# Fitting a nanobody to a Mycena EthD domain

A glutamate stood out on one helix of the target, an EthD domain-containing protein from Mycena. The starting nanobody gathered its CDR2 loop around this acidic residue, meeting it with hydrogen bonds and a salt bridge. All structures and binding outcomes described here were predicted by computer, and none was measured.

Target sequence: MPQKSIKRNQHFNHDTTSKMTIRLIALMHRLPHVSFEEFDRHWGEIHGPLINSLPAVKSGLVKYKQFHISPETNAVLAARGLTIMPYDGIVEWEAEKLEDILELFASEEITQKILPDEKNFFERGSVQVITGDWKF

Starting nanobody: QWQLVESGGGLVQAGGSLRLSCTASGFAIRYYIMGWYRQTAGNEREWVAFISILGRTTYADSVKGRFTISRDNAKNTVYLQMNSLKPEDTAVYYCATLFPLYGVRLQYWGQGTPVTVSS

A model of the two together, with the target as the first chain:
């Protein structure tokens, strides 16, 4: 790879989005007594805005995205023989360094704002995580 | 086999300074909140200072302006610079690591280093 591709920050709007980053994906299960529709609504309409209000997320230090599952489309694919992953939602965290994500996770704001809301929809104990990055 | 080893304690005159060190082995401190506590005979351990994963510091009111916590992730070591020492600072000082992940706290302690401040 040419040297300039490592230092492309000045010529590309990202600055930081095109750099080598740490991407952490969390795979979520809803609480047993919460319907998928209630999980999906609460996560997108209530929980997401709470996450976006956190200083590290507002500033862009840590980026947060929600991948909302399409049960109808998954059913079509399952009928065609594909195996569908058993998760209700996928969240992505992105930052320049793992330390940025861990600092957010350890913050008082997570404990005070985010954890109480998770009890309404989300089974914290079943979360699985993976890290990696997009190549294409 | 995580291990935290404190050093740098000793006897010092009031108004003097000491620098405590805490070196970790078995894990990388860069991913953890690090801190110092102290304990006097017959009392519970008292929090002194924390340093976050990104280096943000907090201090107990009793030591603000006199003590400075710092970290050197490359050396896997956390420090406590103690200035303007008072006899009330006499205690065994303990290094600790803390990993609060969504409210779950993992805390691990060193064995301590004694500090005596004579009047």
């Amino acid at each position: 790879m040419p040297q300039k591709s490592i230092k492309r920050n000045q010529h590309f709007n990202h600055d930081t989005t095109s750099k080598m980053t740490i991407r952490l994906i969390a795979l979520m299960h809803r609480l047993p007594h919460v319907s998928f529709e209630e999980f999906d609504r609460h996560w997108g309409e209530i929980h997401g805005p709470l996450i976006n209000s956190l200083p590290a997320v507002k500033s862009g230090l840590v980026k947060y995205k929600q991948f909302h599952i399409s049960p109808e489309t998954n059913a079509v694919l399952a009928a065609r023989g594909l195996t569908i992953m058993p998760y209700d939602g996928i969240v992505e965290w992105e930052a320049e360094k793992l330390e940025d994500i861990l600092e957010l996770f350890a913050s008082e704001e997570i404990t005070q704002k985010i954890l109480p809301d998770e009890k309404n929809f989300f089974e914290r104990g079943s979360v699985q995580v993976i890290t990696g990055d997009w190549k294409f | 086999q995580w291990q935290l080893v404190e050093s740098g304690g000793g006897l010092v005159q009031a108004g003097g300074s000491l620098r405590l060190s805490c070196t970790a082995s078995g894990f990388a401190i860069r991913y953890y909140i690090m801190g110092w506590y102290r304990q006097t005979a017959g009392n519970e351990r008292e929090w002194v200072a924390f340093i976050s994963i990104l280096g943000r510091t907090t201090y107990a009111d009793s030591v603000k302006g006199r003590f400075t916590i710092s970290r050197d992730n490359a050396k896997n070591t956390v420090y406590l610079q103690m200035n303007s020492l008072k006899p009330e600072d006499t205690a065994v000082y303990y290094c600790a690591t803390l990993f609060p992940l969504y409210g779950v706290r993992l805390q691990y302690w060193g064995q301590g280093t004694p500090v005596t401040v004579s009047s």

Residues are numbered sequentially along each chain, without an antibody numbering scheme. The glutamate was target Glu103, and its binder partners were Ser52, Ile53, Leu54 and Arg56. In CDR1, binder Arg30 paired with target Glu99, while binder Tyr31 and Ile33 lay along the same helix. Each mutant was compared with the baseline, the best design up to that point. All replacements were in the binder.

## 1. p.Ile53Ser

Serine replaced CDR2 Ile53, which lay against target Glu99, Leu102 and Glu103 and made a backbone hydrogen bond to the last. Predicted affinity decreased. The mutant could not be placed reliably on the target, perhaps because a small polar side chain left the target's leucine poorly covered.

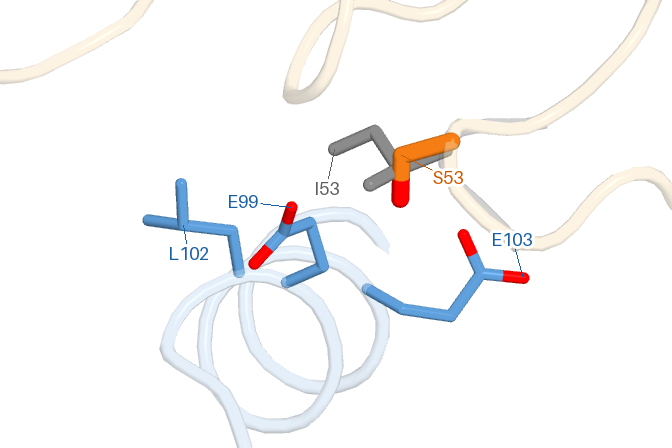
The p.Ile53Ser mutant laid onto the baseline pose, with the old side chain gray, the new one orange, and target Glu99, Leu102 and Glu103 blue. Here and below, any dashes link polar atoms that lie close in one sampled model; the description keeps to bonds found in a majority of the models.

## 2. p.Leu54Lys, p.Pro100Ser and p.Tyr102Asn

Binder Leu54 touched target Glu99 and Glu103. In CDR3, Pro100 had no lasting partner, while Tyr102 rested on target Phe105, Ile110, Leu115, Glu118 and Arg124. Together the replacements were predicted to impair binding. No dependable pose emerged. Losing the aromatic ring was a plausible cause, though its effect could not be separated from the others.

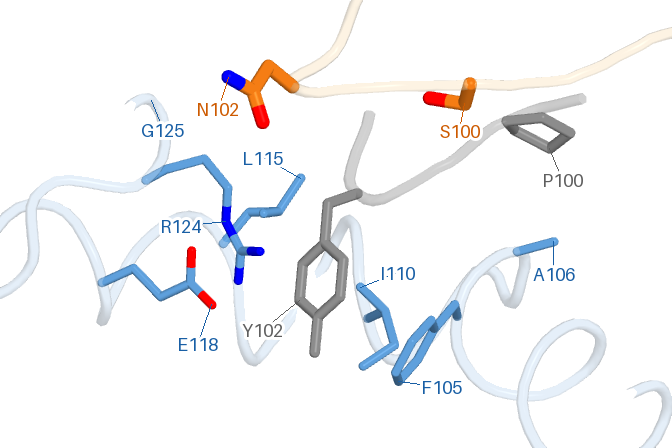
The p.Tyr102Asn and p.Pro100Ser replacements overlaid on the baseline pose, near target Phe105, Ile110, Leu115 and Arg124.

## 3. p.Leu54Ile, p.Tyr102Ser and p.Gly103Lys

This mutant altered binder Leu54, beside the target's glutamates, and binder Tyr102, on the patch around target Phe105. It also replaced CDR3 Gly103, which grazed target Leu115. It was predicted to bind more weakly, and its position was uncertain. The missing tyrosine was again a suspect, but either companion could have contributed.

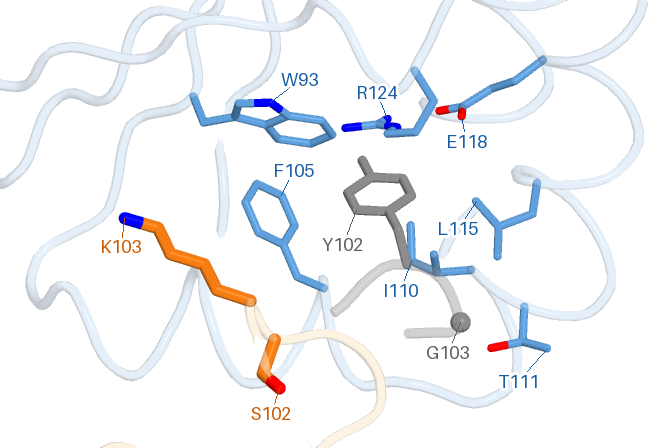
The p.Tyr102Ser and p.Gly103Lys replacements on the baseline pose, with target Phe105, Leu115, Glu118 and Arg124.

## 4. p.Leu54His

Here binder Leu54 changed alone. It leaned on target Glu99 and Glu103, with a backbone hydrogen bond to the latter. Histidine was expected to hurt. Its contacts could not be assigned, but a flat, polar ring may have fitted the glutamates' carbon stems less well than leucine did.

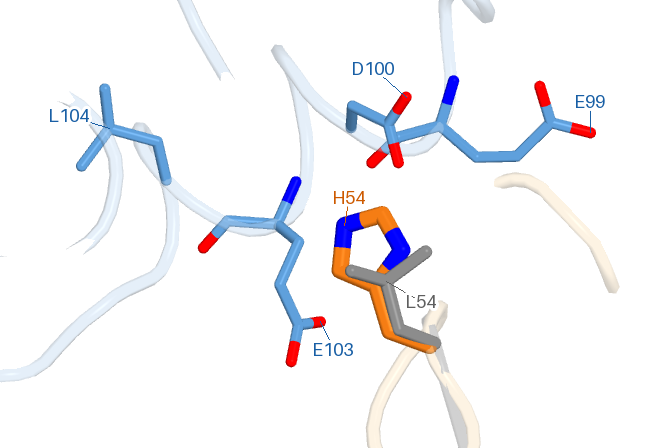
The p.Leu54His mutant superimposed on the baseline pose, beside target Glu99, Asp100, Glu103 and Leu104.

## 5. p.Ser52Gln

CDR2 Ser52, hydrogen-bonded to target Glu103, became glutamine. The replacement was predicted to be harmful, and the starting design remained the baseline. The complex had no trustworthy arrangement. Glutamine can also donate hydrogen bonds, but its longer reach may have carried the donor past the carboxylate.

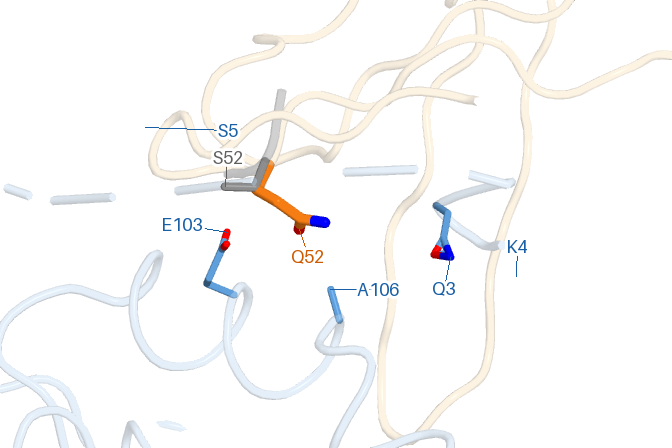
A close-up of p.Ser52Gln with target residues including Glu103 and Ala106.

## 6. p.Tyr32Glu, p.Ser52Leu and p.Pro100Ile

Neither Tyr32 in CDR1 nor Pro100 in CDR3 touched the target consistently, whereas binder Ser52 bonded to target Glu103. Predicted affinity increased greatly, and this mutant became the baseline.

The nanobody settled into a different position. Its Glu32 still had no steady partner, its Leu52 rested on target Glu103, and its Ile100 brushed target Leu102, Phe105 and Ala106. Other changes appeared at unreplaced residues. Binder Leu101 gained contact with target Leu102. Binder Tyr102 left target Ile110, Leu115 and Glu118, reaching target Ala26 and hydrogen-bonding to target Trp93, both on strands. Removing proline's backbone restraint may have let CDR3 reseat itself, although no single replacement could be credited.

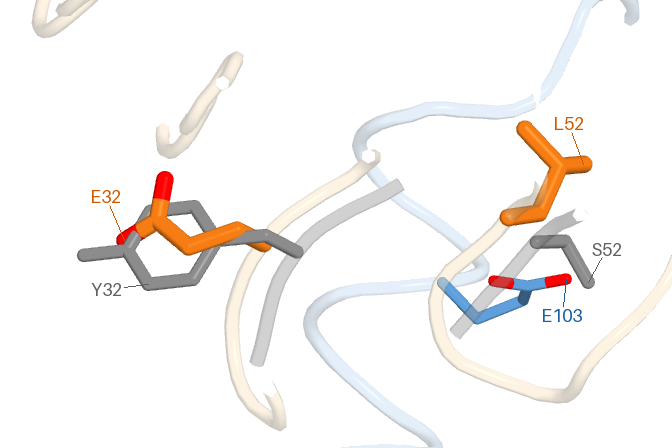
A close-up of p.Ser52Leu and p.Tyr32Glu with target Glu103.

## 7. p.Ile53Pro

Proline replaced binder Ile53, which still contacted target Glu99 and Leu102 and bonded through its backbone to target Glu103. The mutant was predicted to bind far more weakly. No clear binding mode was found. Proline lacks a backbone amide hydrogen and restricts loop shape, so it probably disturbed both the bond and the nonpolar fit.

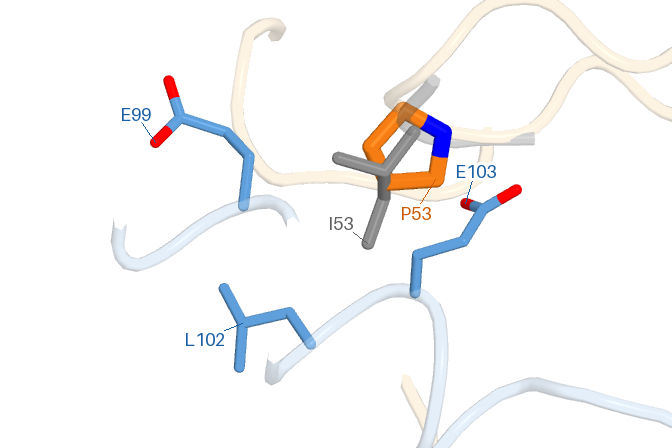
The p.Ile53Pro mutant laid onto the baseline pose, against target Glu99, Leu102 and Glu103.

## 8. p.Leu52Ser

Binder Leu52, lying against target Glu103, reverted to serine. This was predicted to improve binding and was carried forward. The hydrogen bond to the glutamate returned, although binder Ile53 stopped packing against it. A short hydroxyl donor apparently suited the carboxylate better than a hydrocarbon did.

The reversion also clarified mutant 6. Its gain evidently came from p.Tyr32Glu, p.Pro100Ile or both, which had masked an unfavorable third replacement.

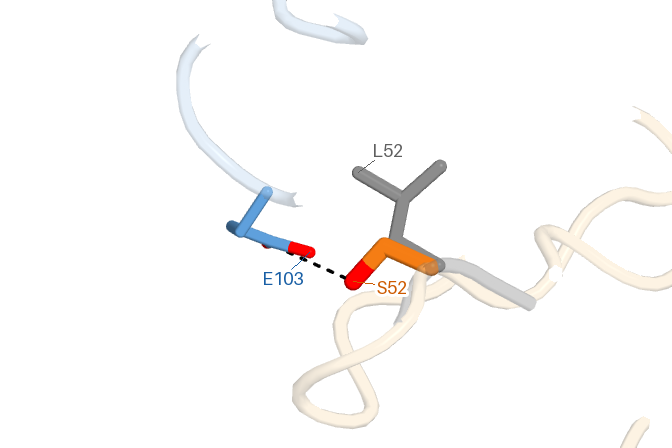
A close-up of p.Leu52Ser beside target Glu103.

## 9. p.Gly103Asn

CDR3 Gly103, now only skimming target Arg124, became asparagine. The replacement was predicted to be helpful and joined the baseline. Binder Asn103 nestled against target Gly125 and hydrogen-bonded to its backbone, while binder Tyr102 gained contact with target Val129. The amide probably gave the loop an extra anchor, since a target glycine leaves its backbone accessible to polar partners.

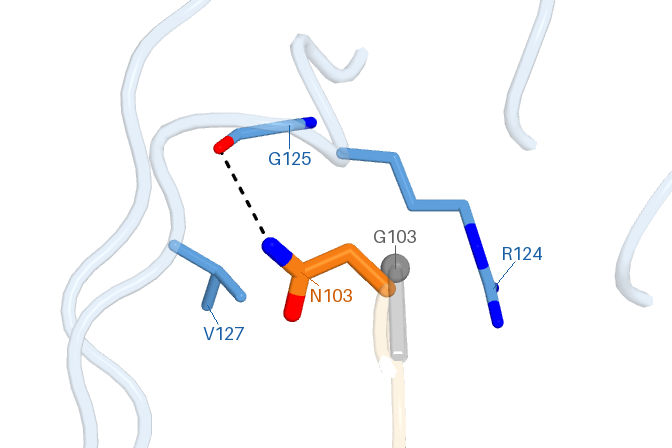
A close-up of p.Gly103Asn with target Arg124, Gly125 and Val127.

## 10. p.Phe99Tyr

This replacement added a hydroxyl to CDR3 Phe99, whose ring touched target Leu102. Predicted affinity decreased sharply. With no reliable pose, contacts could not explain so large an effect. One possibility was that the hydroxyl found neither room nor a polar partner.

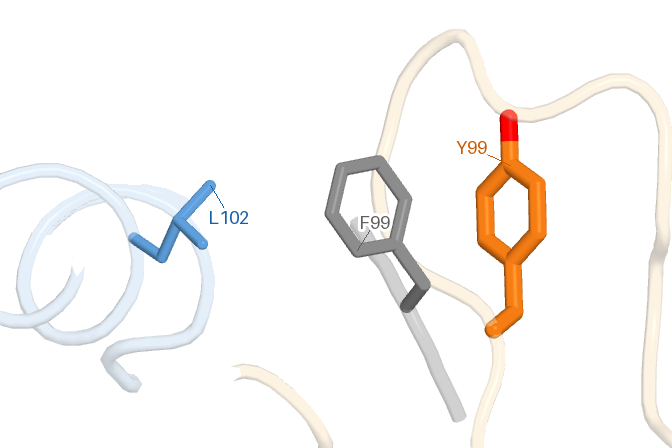
The p.Phe99Tyr mutant overlaid on the baseline pose, next to target Leu102.

## 11. p.Leu101Phe

CDR3 Leu101 sat among target Leu24, Leu102 and Phe105. Phenylalanine was predicted to be harmless but brought no clear benefit, so the baseline kept leucine. The binder moved, and the ring retained those partners while adding target Ile101 and Val129. This hydrophobic patch seemed to accept either side chain, and touching more of it did not raise predicted affinity.

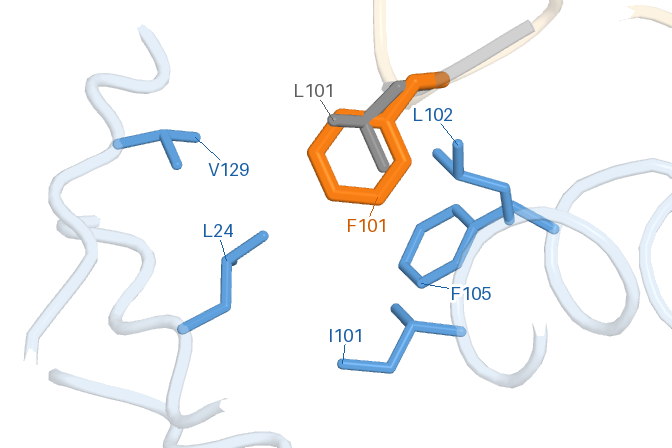
A close-up of p.Leu101Phe among target Leu24, Ile101, Leu102, Phe105 and Val129.

## 12. p.Ser52Tyr, p.Leu54Lys and p.Asn103Asp

Binder Ser52 bonded to target Glu103, binder Leu54 touched target Glu99 and Glu103, and binder Asn103 held the backbone of target Gly125. Replacing them together was expected to hurt badly.

In an altered pose, binder Tyr52 lay on target Glu103 and Ala106. Binder Lys54 kept its hold on target Glu103 and formed a salt bridge with target Asp100, while binder Asp103 touched target Arg124. The hydrogen bonds made by serine and asparagine were gone, and the new salt bridge apparently could not compensate.

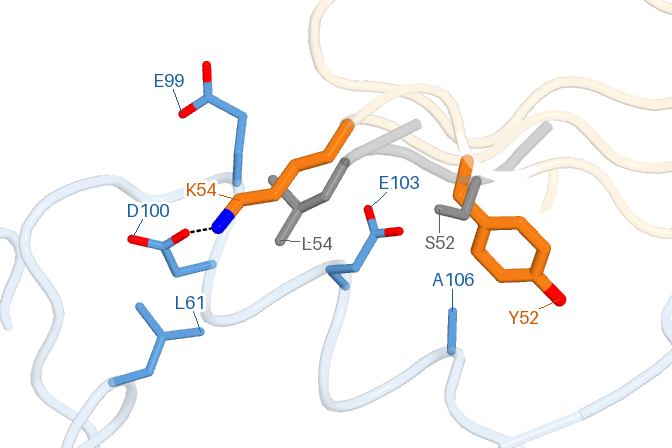
A close-up of p.Leu54Lys and p.Ser52Tyr with target Glu99, Asp100, Glu103 and Ala106.

## 13. p.Tyr31Met, p.Ser52Asn and p.Asn103Lys

This mutant changed every CDR. Binder Tyr31 covered target Leu98, Glu99 and Leu102, while binder Ser52 and Asn103 bonded to target Glu103 and Gly125, respectively. The combination was predicted to impair binding severely. Its placement was unresolved, and blame could not be divided between the lost ring and the altered polar residues.

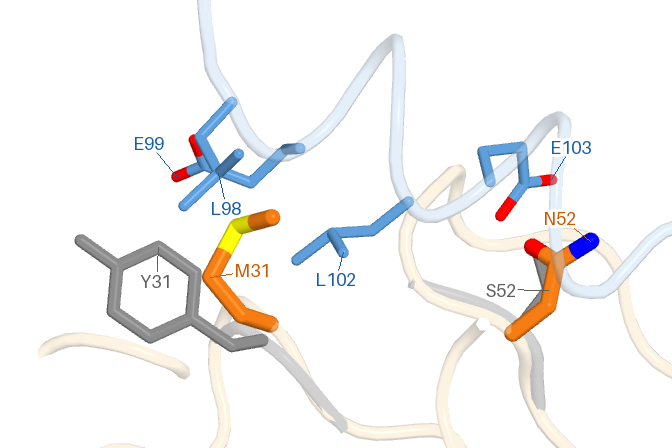
The p.Tyr31Met and p.Ser52Asn replacements on the baseline pose, with target Leu98, Glu99, Leu102 and Glu103.

## 14. p.Tyr31Asn

CDR1 Tyr31, spanning target Leu98, Glu99 and Leu102, was now replaced alone. A large decrease in predicted affinity followed. The nanobody shifted, and its Asn31 reached only target Leu102. A short amide was probably a poor substitute for a broad ring over the helix's leucines.

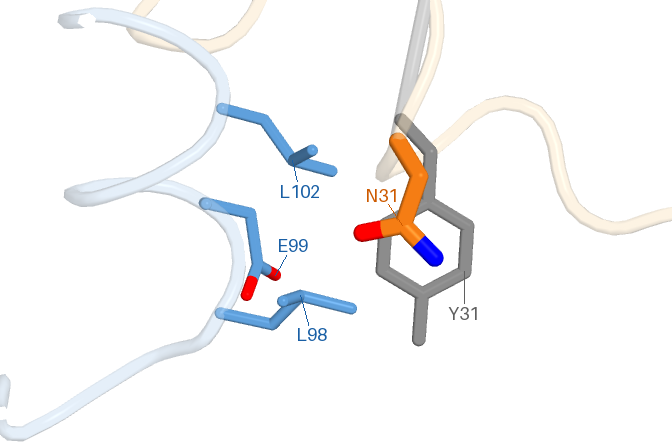
A close-up of p.Tyr31Asn beside target Leu98, Glu99 and Leu102.

## 15. p.Tyr102Gln

Binder Tyr102 was surrounded by target Ala26, Phe105, Phe122, Val127 and Val129. It also hydrogen-bonded to target Trp93 and, through its backbone, to target Arg124. Glutamine was predicted to be very harmful. No convincing complex formed, suggesting that hydrogen-bonding ability could not stand in for an aromatic ring in this largely nonpolar pocket.

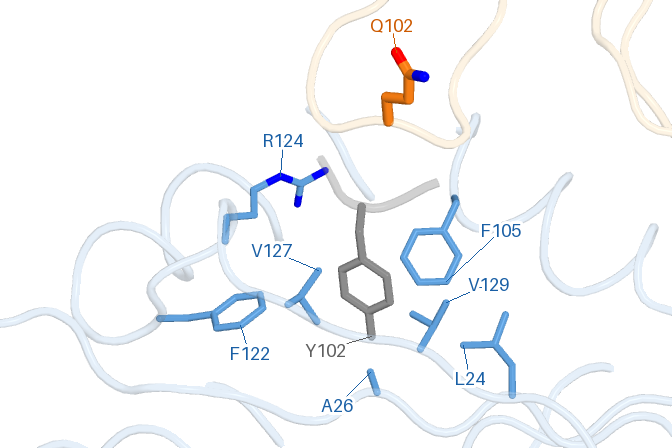
The p.Tyr102Gln mutant laid onto the baseline pose, among target Ala26, Phe105, Phe122, Val127 and Val129.

## 16. p.Leu101Asp

Aspartate replaced binder Leu101 against target Leu24, Leu102 and Phe105. This mutant was predicted to bind much more weakly, and its contacts remained uncertain. Since phenylalanine had been tolerated, the likely problem was the cost of stripping water from a charge among hydrophobic neighbors.

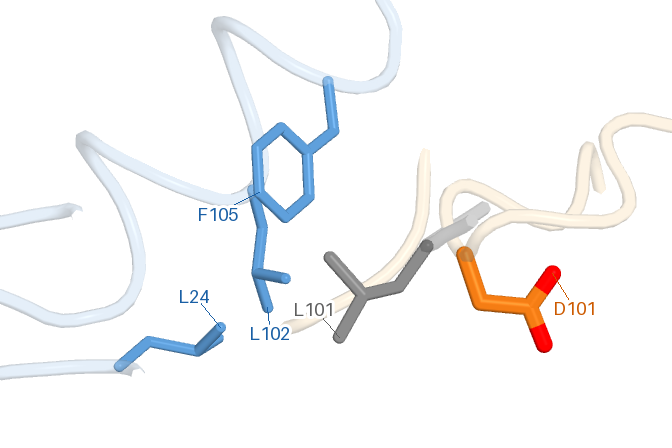
A close-up of p.Leu101Asp with target Leu24, Leu102 and Phe105.

## 17. p.Tyr102Val

Valine replaced binder Tyr102, which reached target Phe105, Phe122 and their neighbors and bonded to target Trp93. Predicted affinity decreased steeply. The model offered no secure placement. Hydrophobicity alone seemed insufficient, as valine lacks both tyrosine's reach and its hydroxyl.

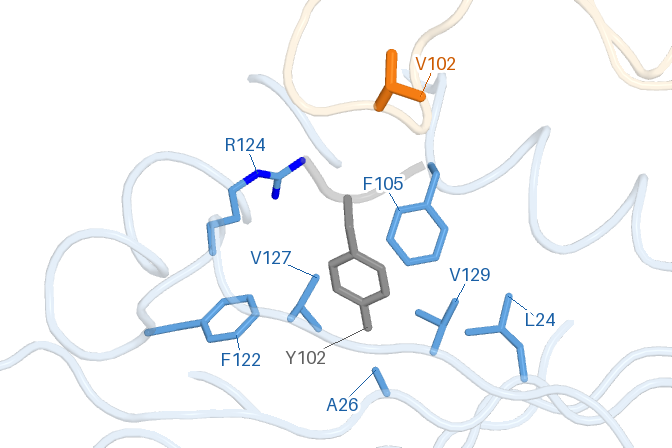
The p.Tyr102Val mutant superimposed on the baseline pose, with target Ala26, Phe105, Phe122, Val127 and Val129.

## 18. p.Tyr31Lys, p.Arg56His and p.Tyr102Val

Binder Tyr31 covered target Leu98, Glu99 and Leu102, CDR2 Arg56 formed a salt bridge with target Glu103, and binder Tyr102 occupied the pocket by target Trp93. The replacements were predicted to impair binding greatly, leaving the pose undefined. Valine had been very unfavorable alone, so this mutant revealed little about the lysine or histidine.

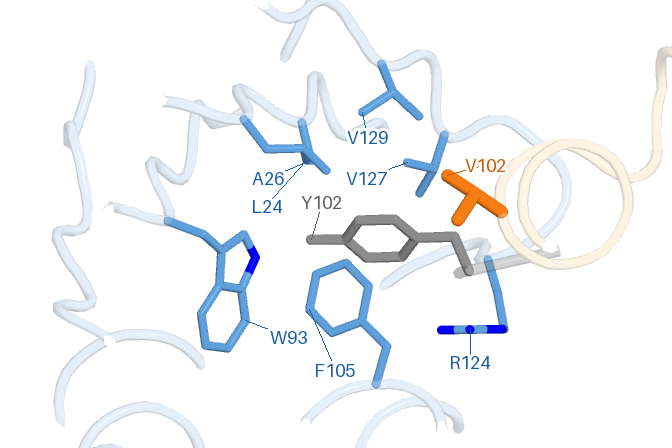
A close-up of p.Tyr102Val with target Ala26, Trp93, Phe105, Val127 and Val129.

## What the predictions favored

The best design was mutant 9, which carried p.Tyr32Glu, p.Pro100Ile and p.Gly103Asn and was predicted to bind far more tightly than the starting nanobody.

Final nanobody: QWQLVESGGGLVQAGGSLRLSCTASGFAIRYEIMGWYRQTAGNEREWVAFISILGRTTYADSVKGRFTISRDNAKNTVYLQMNSLKPEDTAVYYCATLFILYNVRLQYWGQGTPVTVSS

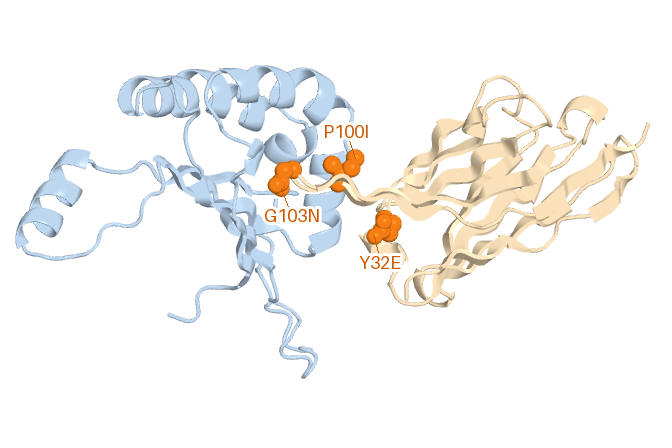
The whole final complex, with the target pale blue, the binder pale orange and side chains that differ from the start as orange spheres.

Along the target's helix, the predictions favored polar partners for the acids and nonpolar cover for the leucines. Binder Arg30 and Arg56 paired with target Glu99 and Glu103, although neither arginine was tested alone. A small hydrogen-bond donor, serine, suited binder position 52. Binder Tyr31, Ile53, Leu54 and Phe99 supplied the aromatic and aliphatic surfaces around these polar contacts.

Toward the target's strands, the predictions favored a CDR3 with leucine or phenylalanine at 101, tyrosine at 102 to fill the pocket and bond to target Trp93, and asparagine at binder position 103 to meet the target's backbone. Binder Glu32 and Ile100 were best kept together, because their contributions were never separated.

The changes to avoid in the binder were serine or proline at 53, histidine at 54, the longer side chains tried at 52, an added hydroxyl at 99, a negative charge at 101, and loss of the aromatic ring at 31 or 102.